Substitutions in an antibody Fv designed against a Halieaceae acyl-CoA thioesterase

Target, acyl-CoA thioesterase from Halieaceae: MNKFAVTITPRFYETDALGHINNAVIAAWFEVARVRFLESLGESEPSSAKDWILASFQIDFVAETFYGQDVVAKITGAEVGNSSLTVLCEMLQGDSVTVKGRAVLVHMDTSEKKPARIPDWLREKVAAYSS

Starting Fv (heavy chain H:, light chain L:, each numbered sequentially): VH: QVQLVQSGAEVKKPGASVKVSCKASGYTFTKYSLNWMRQAPGQGLEWMGWIFIAYGLATYADKFQGRVTFTLDTSISTAYMELSRLRSDDTAVYYCARLPPEGILKRIFIDIWGQGTLVTVSS VL: DVVMTQSPLSLPVTLGQPASISCRSSQSLVDILGNNVLHWYLQKPGQSPQLLIYLASDRYSGVPDRFSGSGSGTDFTLKISRVEAEDVGVYYCMQILDLPLTFGQGTKLEIK

Predicted structure:
């Protein structure tokens, strides 16, 4: 099965004077990719701060990402803990991987203001994705 | 002082080519990019394209693709714009303008313009 | 292409009075980080353009505080609180979010 991916067309303002994509923009693109991934699994409001907190993220810039070519942000893996979801991403231009990312999201009960167990339906979706 | 100084006015016949120079001073030429714009008499500004100086990589507006070429001589901190197969509607003031490098504050804007070069195309 | 539309195109103003110039874009100028990527330039008679306002509302170094910018998305405004003789010229809005870079048609400010 093909992995979930989002195609992103860089904007001119998102570049530096050398034609590289701004690092903060790359972090924002990773967020777009993981939000759309959760939507593709059936999550109705994946960007809601009420239900999810970004607990950590790591971005490794393994090659330059350039303006003028589309970027493919691919979700390469996902893993569910008790209240956490770990999402792995790669960004590519053509066949070249330029960025690797890892994000840990925590599912929240906003009325209790504490972590809540990941629902079984989402656990099943993530398990099916990771096969 | 930071400045861009362009070559002087030119008069050309239809079908000829023109090459406008843009000499930078007061800053590190290769750390910036340059944009080229033009302004026909009594008209607004029109973007012609952009060049990454460090790599010599140019992007041209579709309207000028095939007629315009941007080149560099980094040894004298000078950029050039050449427009070929001139027509009377190419009569305009041509500007070079710099785009500063990305900073941590992400303030990217065209800040310094050359004084302009009038190119008149007439028979 | 992003079309930038200014109004008015001609703006006669009495010295010392306020002036306001509108700029509208055919597409949102908001980047993924929330910046409104819209700049304002003044071209004084016989001169090249000079930057006044960047990112819709931030004054460039050395620009008097009688100039202010506002707006977001597709609708932007440049205001001059009290017009002075040195403010005469053509004002342009410009987007630098997407290629090709595009300008408004210009607003000619004159003292009447």
């Amino acid at each position: 099965m093909n992995k979930f991916a989002v195609t992103i067309t860089p904007r001119f303002y998102e570049t530096d004077a050398l034609g590289h994509i701004n690092n903060a923009v790359i972090a924002a693109w990773f967020e777009v990719a993981r939000v759309r991934f959760l939507e593709s699994l059936g999550e109705s409001e994946p960007s809601s701060a009420k239900d999810w907190i970004l607990a950590s993220f790591q971005i490794d810039f393994v090659a330059e990402t350039f303006y003028g070519q589309d970027v493919v942000a691919k979700i390469t893996g996902a893993e569910v803990g008790n209240s956490s979801l770990t999402v792995l991403c790669e960004m590519l231009q053509g066949d070249s991987v330029t960025v690797k990312g890892r994000a840990v999201l925590v599912h929240m009960d906003t009325s209790e203001k504490k972590p809540a167990r990941i629902p079984d339906w989402l656990r099943e979706k993530v398990a099916a994705y990771s096969s | 002082q930071v400045q861009l100084v362009q070559s002087g006015a030119e008069v050309k016949k239809p079908g000829a080519s023109v090459k406008v120079s843009c000499k930078a001073s007061g800053y590190t030429f290769t750390k910036y990019s340059l944009n080229w714009m033009r302004q026909a008499p009594g008209q607004g500004l029109e973007w012609m394209g952009w060049i990454f100086i460090a790599y010599g990589l140019a992007t041209y507006a579709d309207k000028f693709q095939g007629r315009v070429t941007f080149t560099l001589d980094t040894s004298i901190s000078t950029a050039y714009m050449e427009l070929s197969r001139l027509r009377s509607d190419d009569t305009a003031v041509y500007y070079c303008a710099r785009l500063p490098p990305e900073g941590i504050l992400k303030r990217i804007f065209i800040d310094i313009w050359g004084q302009g070069t009038l190119v008149t195309v007439s028979s | 292409d992003v079309v930038m539309t200014q109004s008015p195109l001609s703006l006669p103003v009495t010295l010392g009075q306020p002036a306001s110039i509108s700029c509208r874009s055919s597409q949102s100028l908001v980047d993924i980080l929330g910046n409104n990527v819209l700049h304002w330039y003044l071209q004084k008679p016989g001169q090249s353009p000079q930057l006044l306002i960047y990112l819709a509302s931030d004054r460039y170094s050395g620009v008097p505080d009688r100039f202010s910018g506002s707006g977001s998305g597709t609708d932007f405004t440049l205001k001059i609180s009290r017009v002075e003789a040195e403010d005469v010229g053509v004002y342009y809005c410009m987007q630098i979010l997407d290629l090709p870079l595009t300008f408004g048609q210009g607003t000619k400010l004159e003292i009447k």

All structures and changes in binding came from a computational assessment of predicted interfaces, and none was measured.

Mutant 1. H:Y32H and H:Y55R were introduced together. H:Y32, in CDR-H1, had no consistent contact with the target, while H:Y55, in CDR-H2, rested against target L18. The variant was predicted to gain affinity and became the parent sequence. H:H32 grazed target A17 and L18, and H:R55 lay against target F66. Elsewhere, H:E102 lost a hydrogen bond to target N22 but no longer sat near the like charge of target D16. The new packing or reduced repulsion may have helped, although neither substitution could be credited alone.

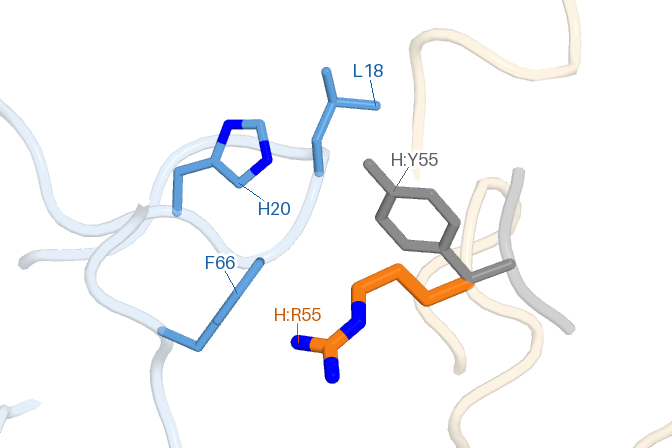
H:Y55R beside target L18, H20 and F66, with the old side chain in gray, the new one in orange and target residues in blue. Throughout, dashed lines are the polar contacts of just the one model drawn; the text goes by what most predictions agree on, which may be fewer bonds.

Mutant 2. H:F52S replaced a CDR-H2 ring that contacted target L18 and G19. The computed consequence for complex formation was negligible, and the parent sequence was retained. The serine only brushed target A17 and L18, suggesting that the ring's packing gave little net benefit in this background.

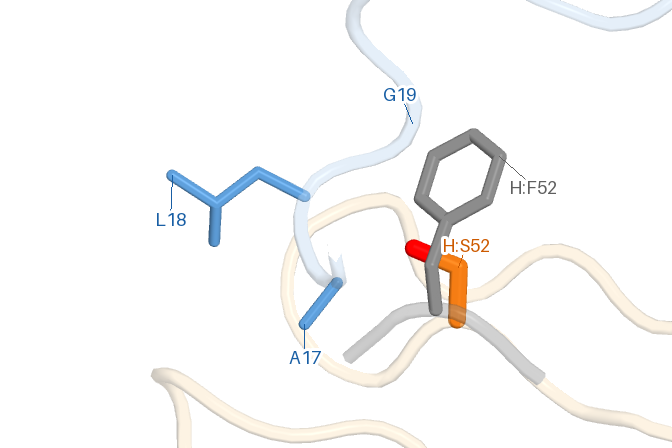
H:F52S with target A17, L18 and G19.

Mutant 3. H:P100A altered a CDR-H3 proline in marginal contact with target A17. In the model, the variant looked like a better binder than the parent sequence, and the substitution was carried forward. Alanine touched target A17 just as lightly, but H:I108 now packed against that residue. Removing the proline's backbone constraint may have let the loop settle more closely on the target.

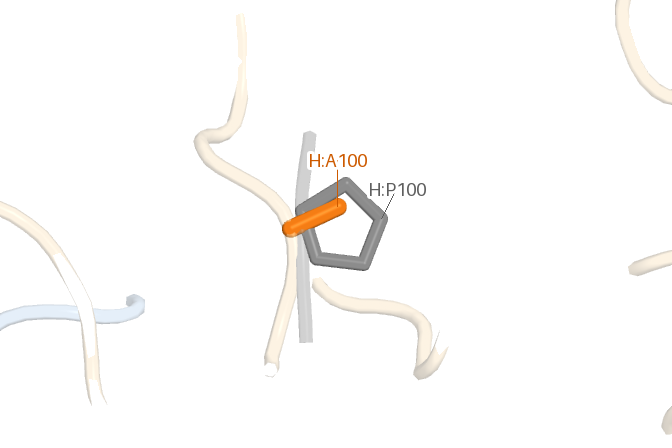
H:P100A, with no target residue near enough to be drawn.

Mutant 4. H:H32F exchanged the CDR-H1 histidine that grazed target A17 and L18. Per the model, binding moved neither up nor down appreciably, and histidine was kept. Phenylalanine made the same faint contacts, so ring polarity appeared to matter little at this peripheral position.

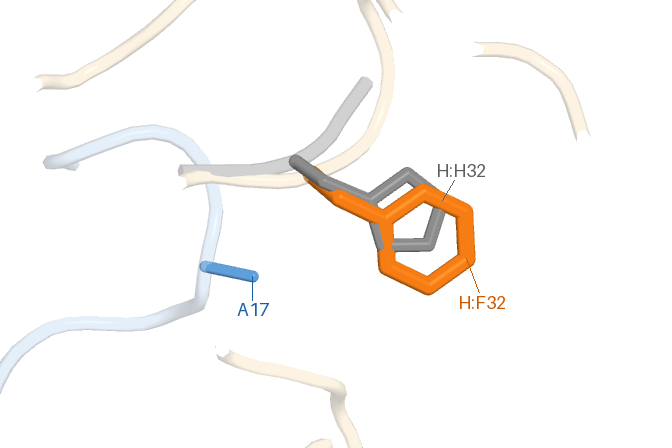
H:H32F next to target A17.

Mutant 5. H:I108T was combined with L:V37A. H:I108, in CDR-H3, lay against target F12, Y13, T15, D16 and A17, and L:V37, in CDR-L1, touched target Y13. The pair yielded a binder predicted to grip the target far less firmly and was discarded. H:T108 formed hydrogen bonds involving the backbone with target Y13 and T15, but retained packing only against target D16. L:A37 still reached target Y13. Loss of nonpolar surface around the target's aromatic rings was a likely cause, though the share of each substitution was unresolved.

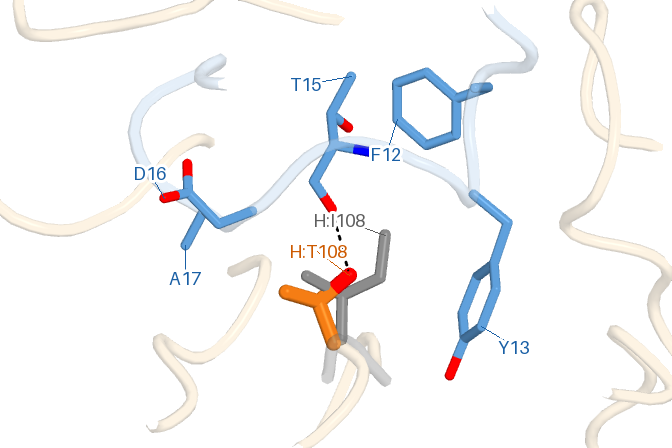
H:I108T among target F12, Y13, T15, D16 and A17.

Mutant 6. H:F52V was paired with the reversion H:A100P. H:F52 contacted target L18 and G19, and H:A100 lightly touched target A17. The model indicated that binding would probably be about unchanged if both were made, and neither was adopted. H:V52 kept the contact with target L18, H:P100 grazed target A17, and H:I108 lost its packing against target T15, D16 and A17. This again linked H:100 to the seating of H:I108. Valine may have offset a cost of the proline, but it was not tested alone.

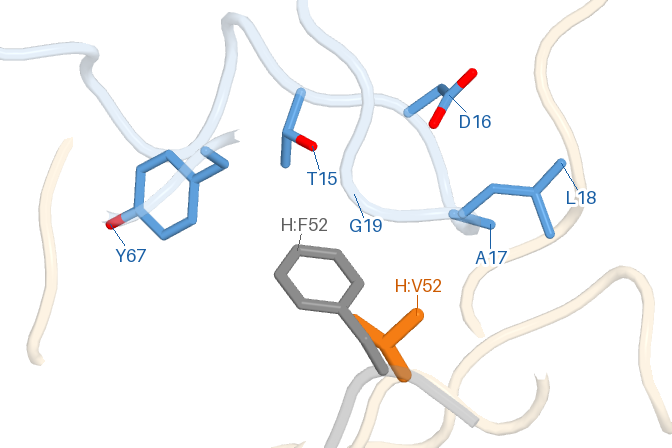
H:F52V with target residues T15 to G19 and Y67.

Mutant 7. H:L99I changed the branching of a CDR-H3 side chain that rested on target F12. The variant was predicted to keep roughly the affinity of the parent sequence, which stayed in place. Isoleucine touched both target F12 and A17, and H:R107 gained contact with target Y13. The site seemed to accept either aliphatic residue, and it was unclear why the added contacts brought no benefit.

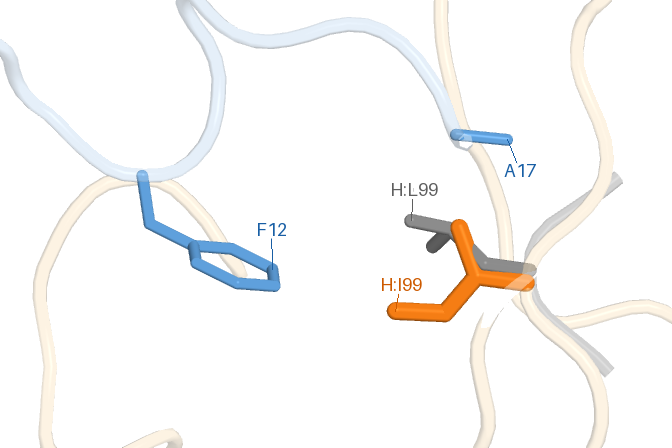
H:L99I beside target F12 and A17.

Mutant 8. H:I108Q placed an amide where isoleucine had spanned target F12, Y13, T15, D16 and A17. The modelled consequence for complex formation was a loss, and isoleucine was retained. Glutamine hydrogen-bonded to the backbone of target T15 and packed only against target D16. That bond probably could not repay the lost hydrophobic contact and the cost of removing water from a polar group.

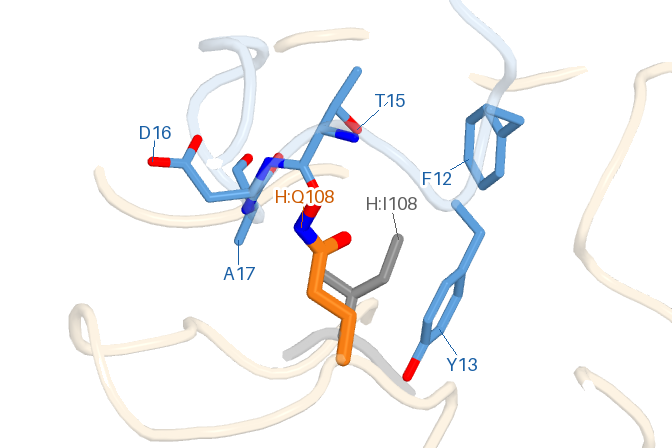
H:I108Q among target F12, Y13, T15, D16 and A17.

Mutant 9. L:D98W replaced the CDR-L3 aspartate that formed a salt bridge with target R11. In the prediction, the variant looked like a much worse binder than the parent sequence, and it was dropped. Tryptophan lay against target R11 but could not pair with its charge. The backbone hydrogen bond between L:L97 and target Y13 also disappeared, as did the contact of H:I108 with target A17. Both the missing charge and displacement by the bulky ring plausibly contributed.

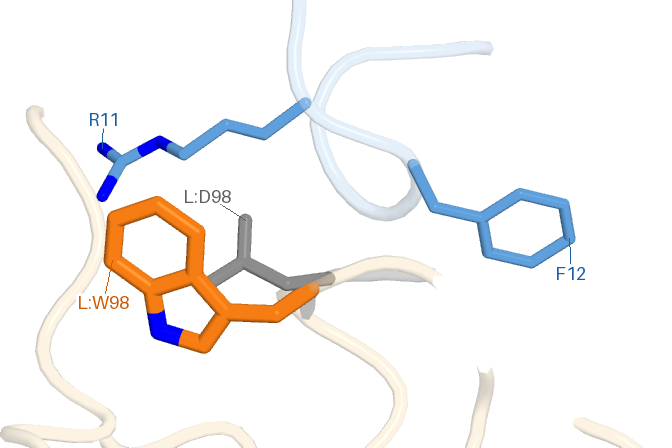
L:D98W with target R11 and F12.

Mutant 10. H:F52H put a polar ring in place of the phenyl group lying against target L18 and G19. Per the model, binding moved downward, so the parent sequence was kept. Histidine preserved both contacts and added hydrogen bonds to the backbone of both residues. These contacts did not explain the decline, although a cost of burying the imidazole was one possibility.

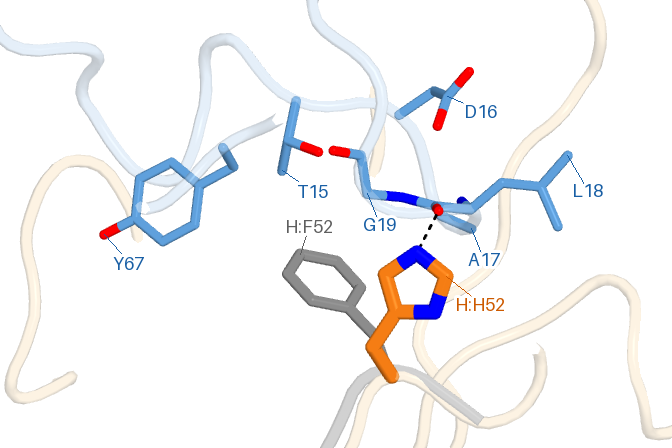
H:F52H with target residues T15 to G19 and Y67.

Mutant 11. L:L97S shortened a CDR-L3 residue that packed against target R11 and shared main-chain hydrogen bonds with target F12 and Y13. It yielded a binder expected to hold the target far less firmly and was not retained. Serine hydrogen-bonded to target R11 and touched target Y13, but the main-chain bonds were lost, along with one between L:I96 and target Y13. The leucine side chain had probably helped hold the loop in position for backbone pairing.

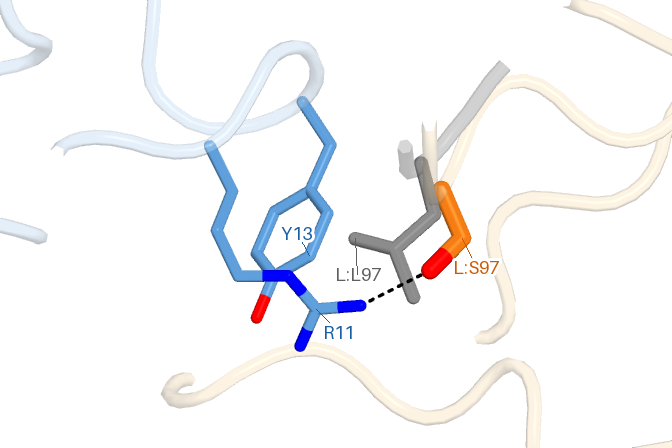
L:L97S beside target R11 and Y13.

Mutant 12. H:F52S was made again, now in the parent sequence carrying H:A100, removing the ring that contacted target L18 and G19. The model indicated that binding would probably be improved by this substitution, and the mutant became the parent sequence. Serine hydrogen-bonded to the backbone of target L18. New packing appeared between H:A54 and target L18, H:R55 and target G19, and L:N35 and target Y13. The small side chain may have let CDR-H2 approach more closely than the larger histidine allowed. Because mutant 2 differed only in having H:P100, the benefit appeared to depend on the CDR-H3 background.

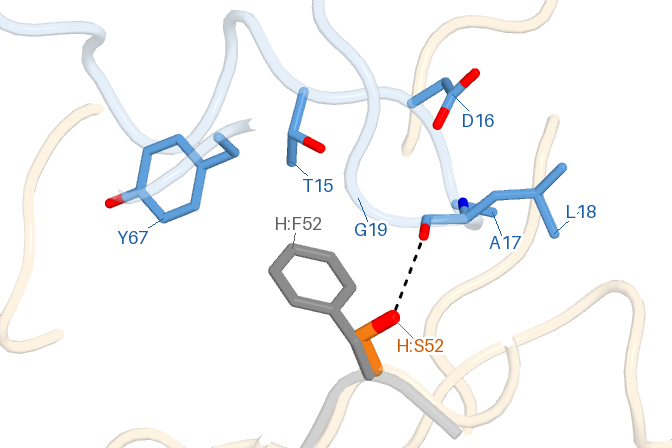
H:F52S with target residues T15 to G19 and Y67.

Mutant 13. L:L101F enlarged a CDR-L3 side chain in contact with target F12. The variant was predicted to lose affinity sharply, and leucine was kept. Phenylalanine still met target F12, while H:I108 gained a backbone hydrogen bond to target Y13 and L:I32 reached target E14. However, H:W50, H:A54 and H:R55 lost their respective contacts with target Y67, L18 and G19. The larger ring may have shifted the target away from CDR-H2.

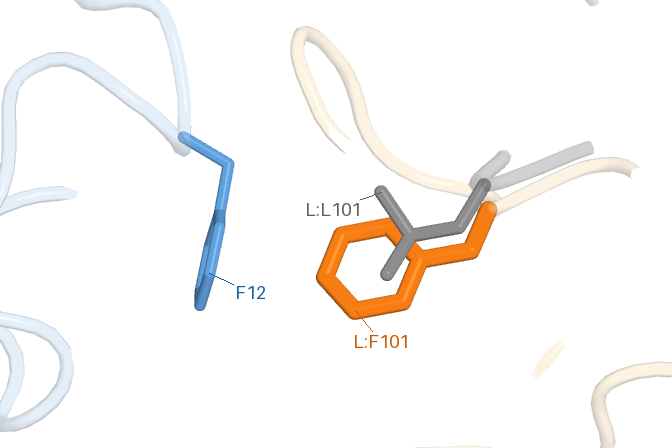
L:L101F next to target F12.

Mutant 14. H:I108N was combined with L:L97I. H:I108 covered target F12, Y13, T15, D16 and A17, while L:L97 touched target R11 and paired with the backbone of target F12 and Y13. The computed consequence for complex formation was a large loss, and both substitutions were discarded. H:N108 packed only against target Y13 and hydrogen-bonded to the backbone of target T15, whereas L:I97 preserved the leucine's contacts. H:W50 lost contact with target Y67, and H:R55 with target G19 and the Y67 backbone. By analogy with mutant 8, asparagine was the likelier cause, but its effect was not isolated.

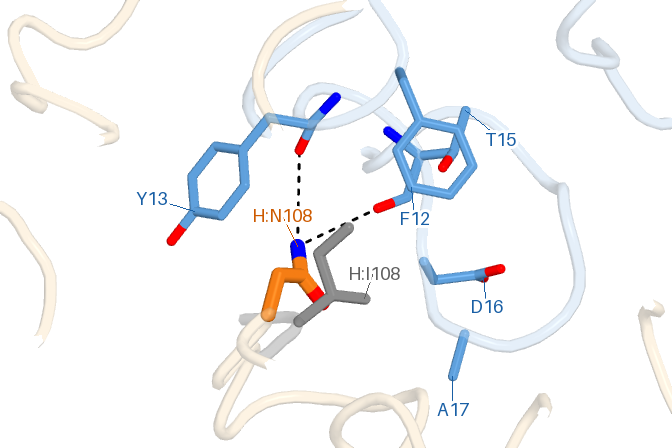
H:I108N among target F12, Y13, T15, D16 and A17.

The best design was mutant 12, which carried H:Y32H, H:F52S, H:Y55R and H:P100A. It was predicted to bind far better than the starting Fv, and its interface was modelled with confidence.

Final sequence: VH: QVQLVQSGAEVKKPGASVKVSCKASGYTFTKHSLNWMRQAPGQGLEWMGWISIARGLATYADKFQGRVTFTLDTSISTAYMELSRLRSDDTAVYYCARLAPEGILKRIFIDIWGQGTLVTVSS VL: DVVMTQSPLSLPVTLGQPASISCRSSQSLVDILGNNVLHWYLQKPGQSPQLLIYLASDRYSGVPDRFSGSGSGTDFTLKISRVEAEDVGVYYCMQILDLPLTFGQGTKLEIK

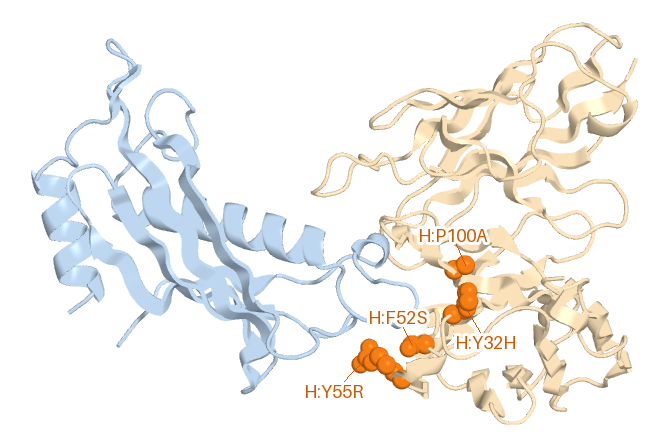
The final complex, with the target in pale blue, the binder in pale orange and side chains that differ from the start as orange spheres.

Overall, the predictions favored a binder that enclosed target F12 and Y13 with nonpolar side chains, including H:W50, H:I108, L:L101 and leucine or isoleucine at H:99. In CDR-L3, they favored the acidic L:D98 opposite target R11, and L:L97 with its backbone paired to target F12 and Y13. Along target A17 to G19, they preferred a small serine at H:52 when H:100 was alanine, in a background where H:R55 reached target F66 and Y67. They disfavored polar replacements for H:I108, serine at L:97, histidine at H:52, and aromatic bulk at L:98 or L:101. Added hydrogen bonds did not make up for lost nonpolar packing at H:108 or lost backbone pairing at L:97.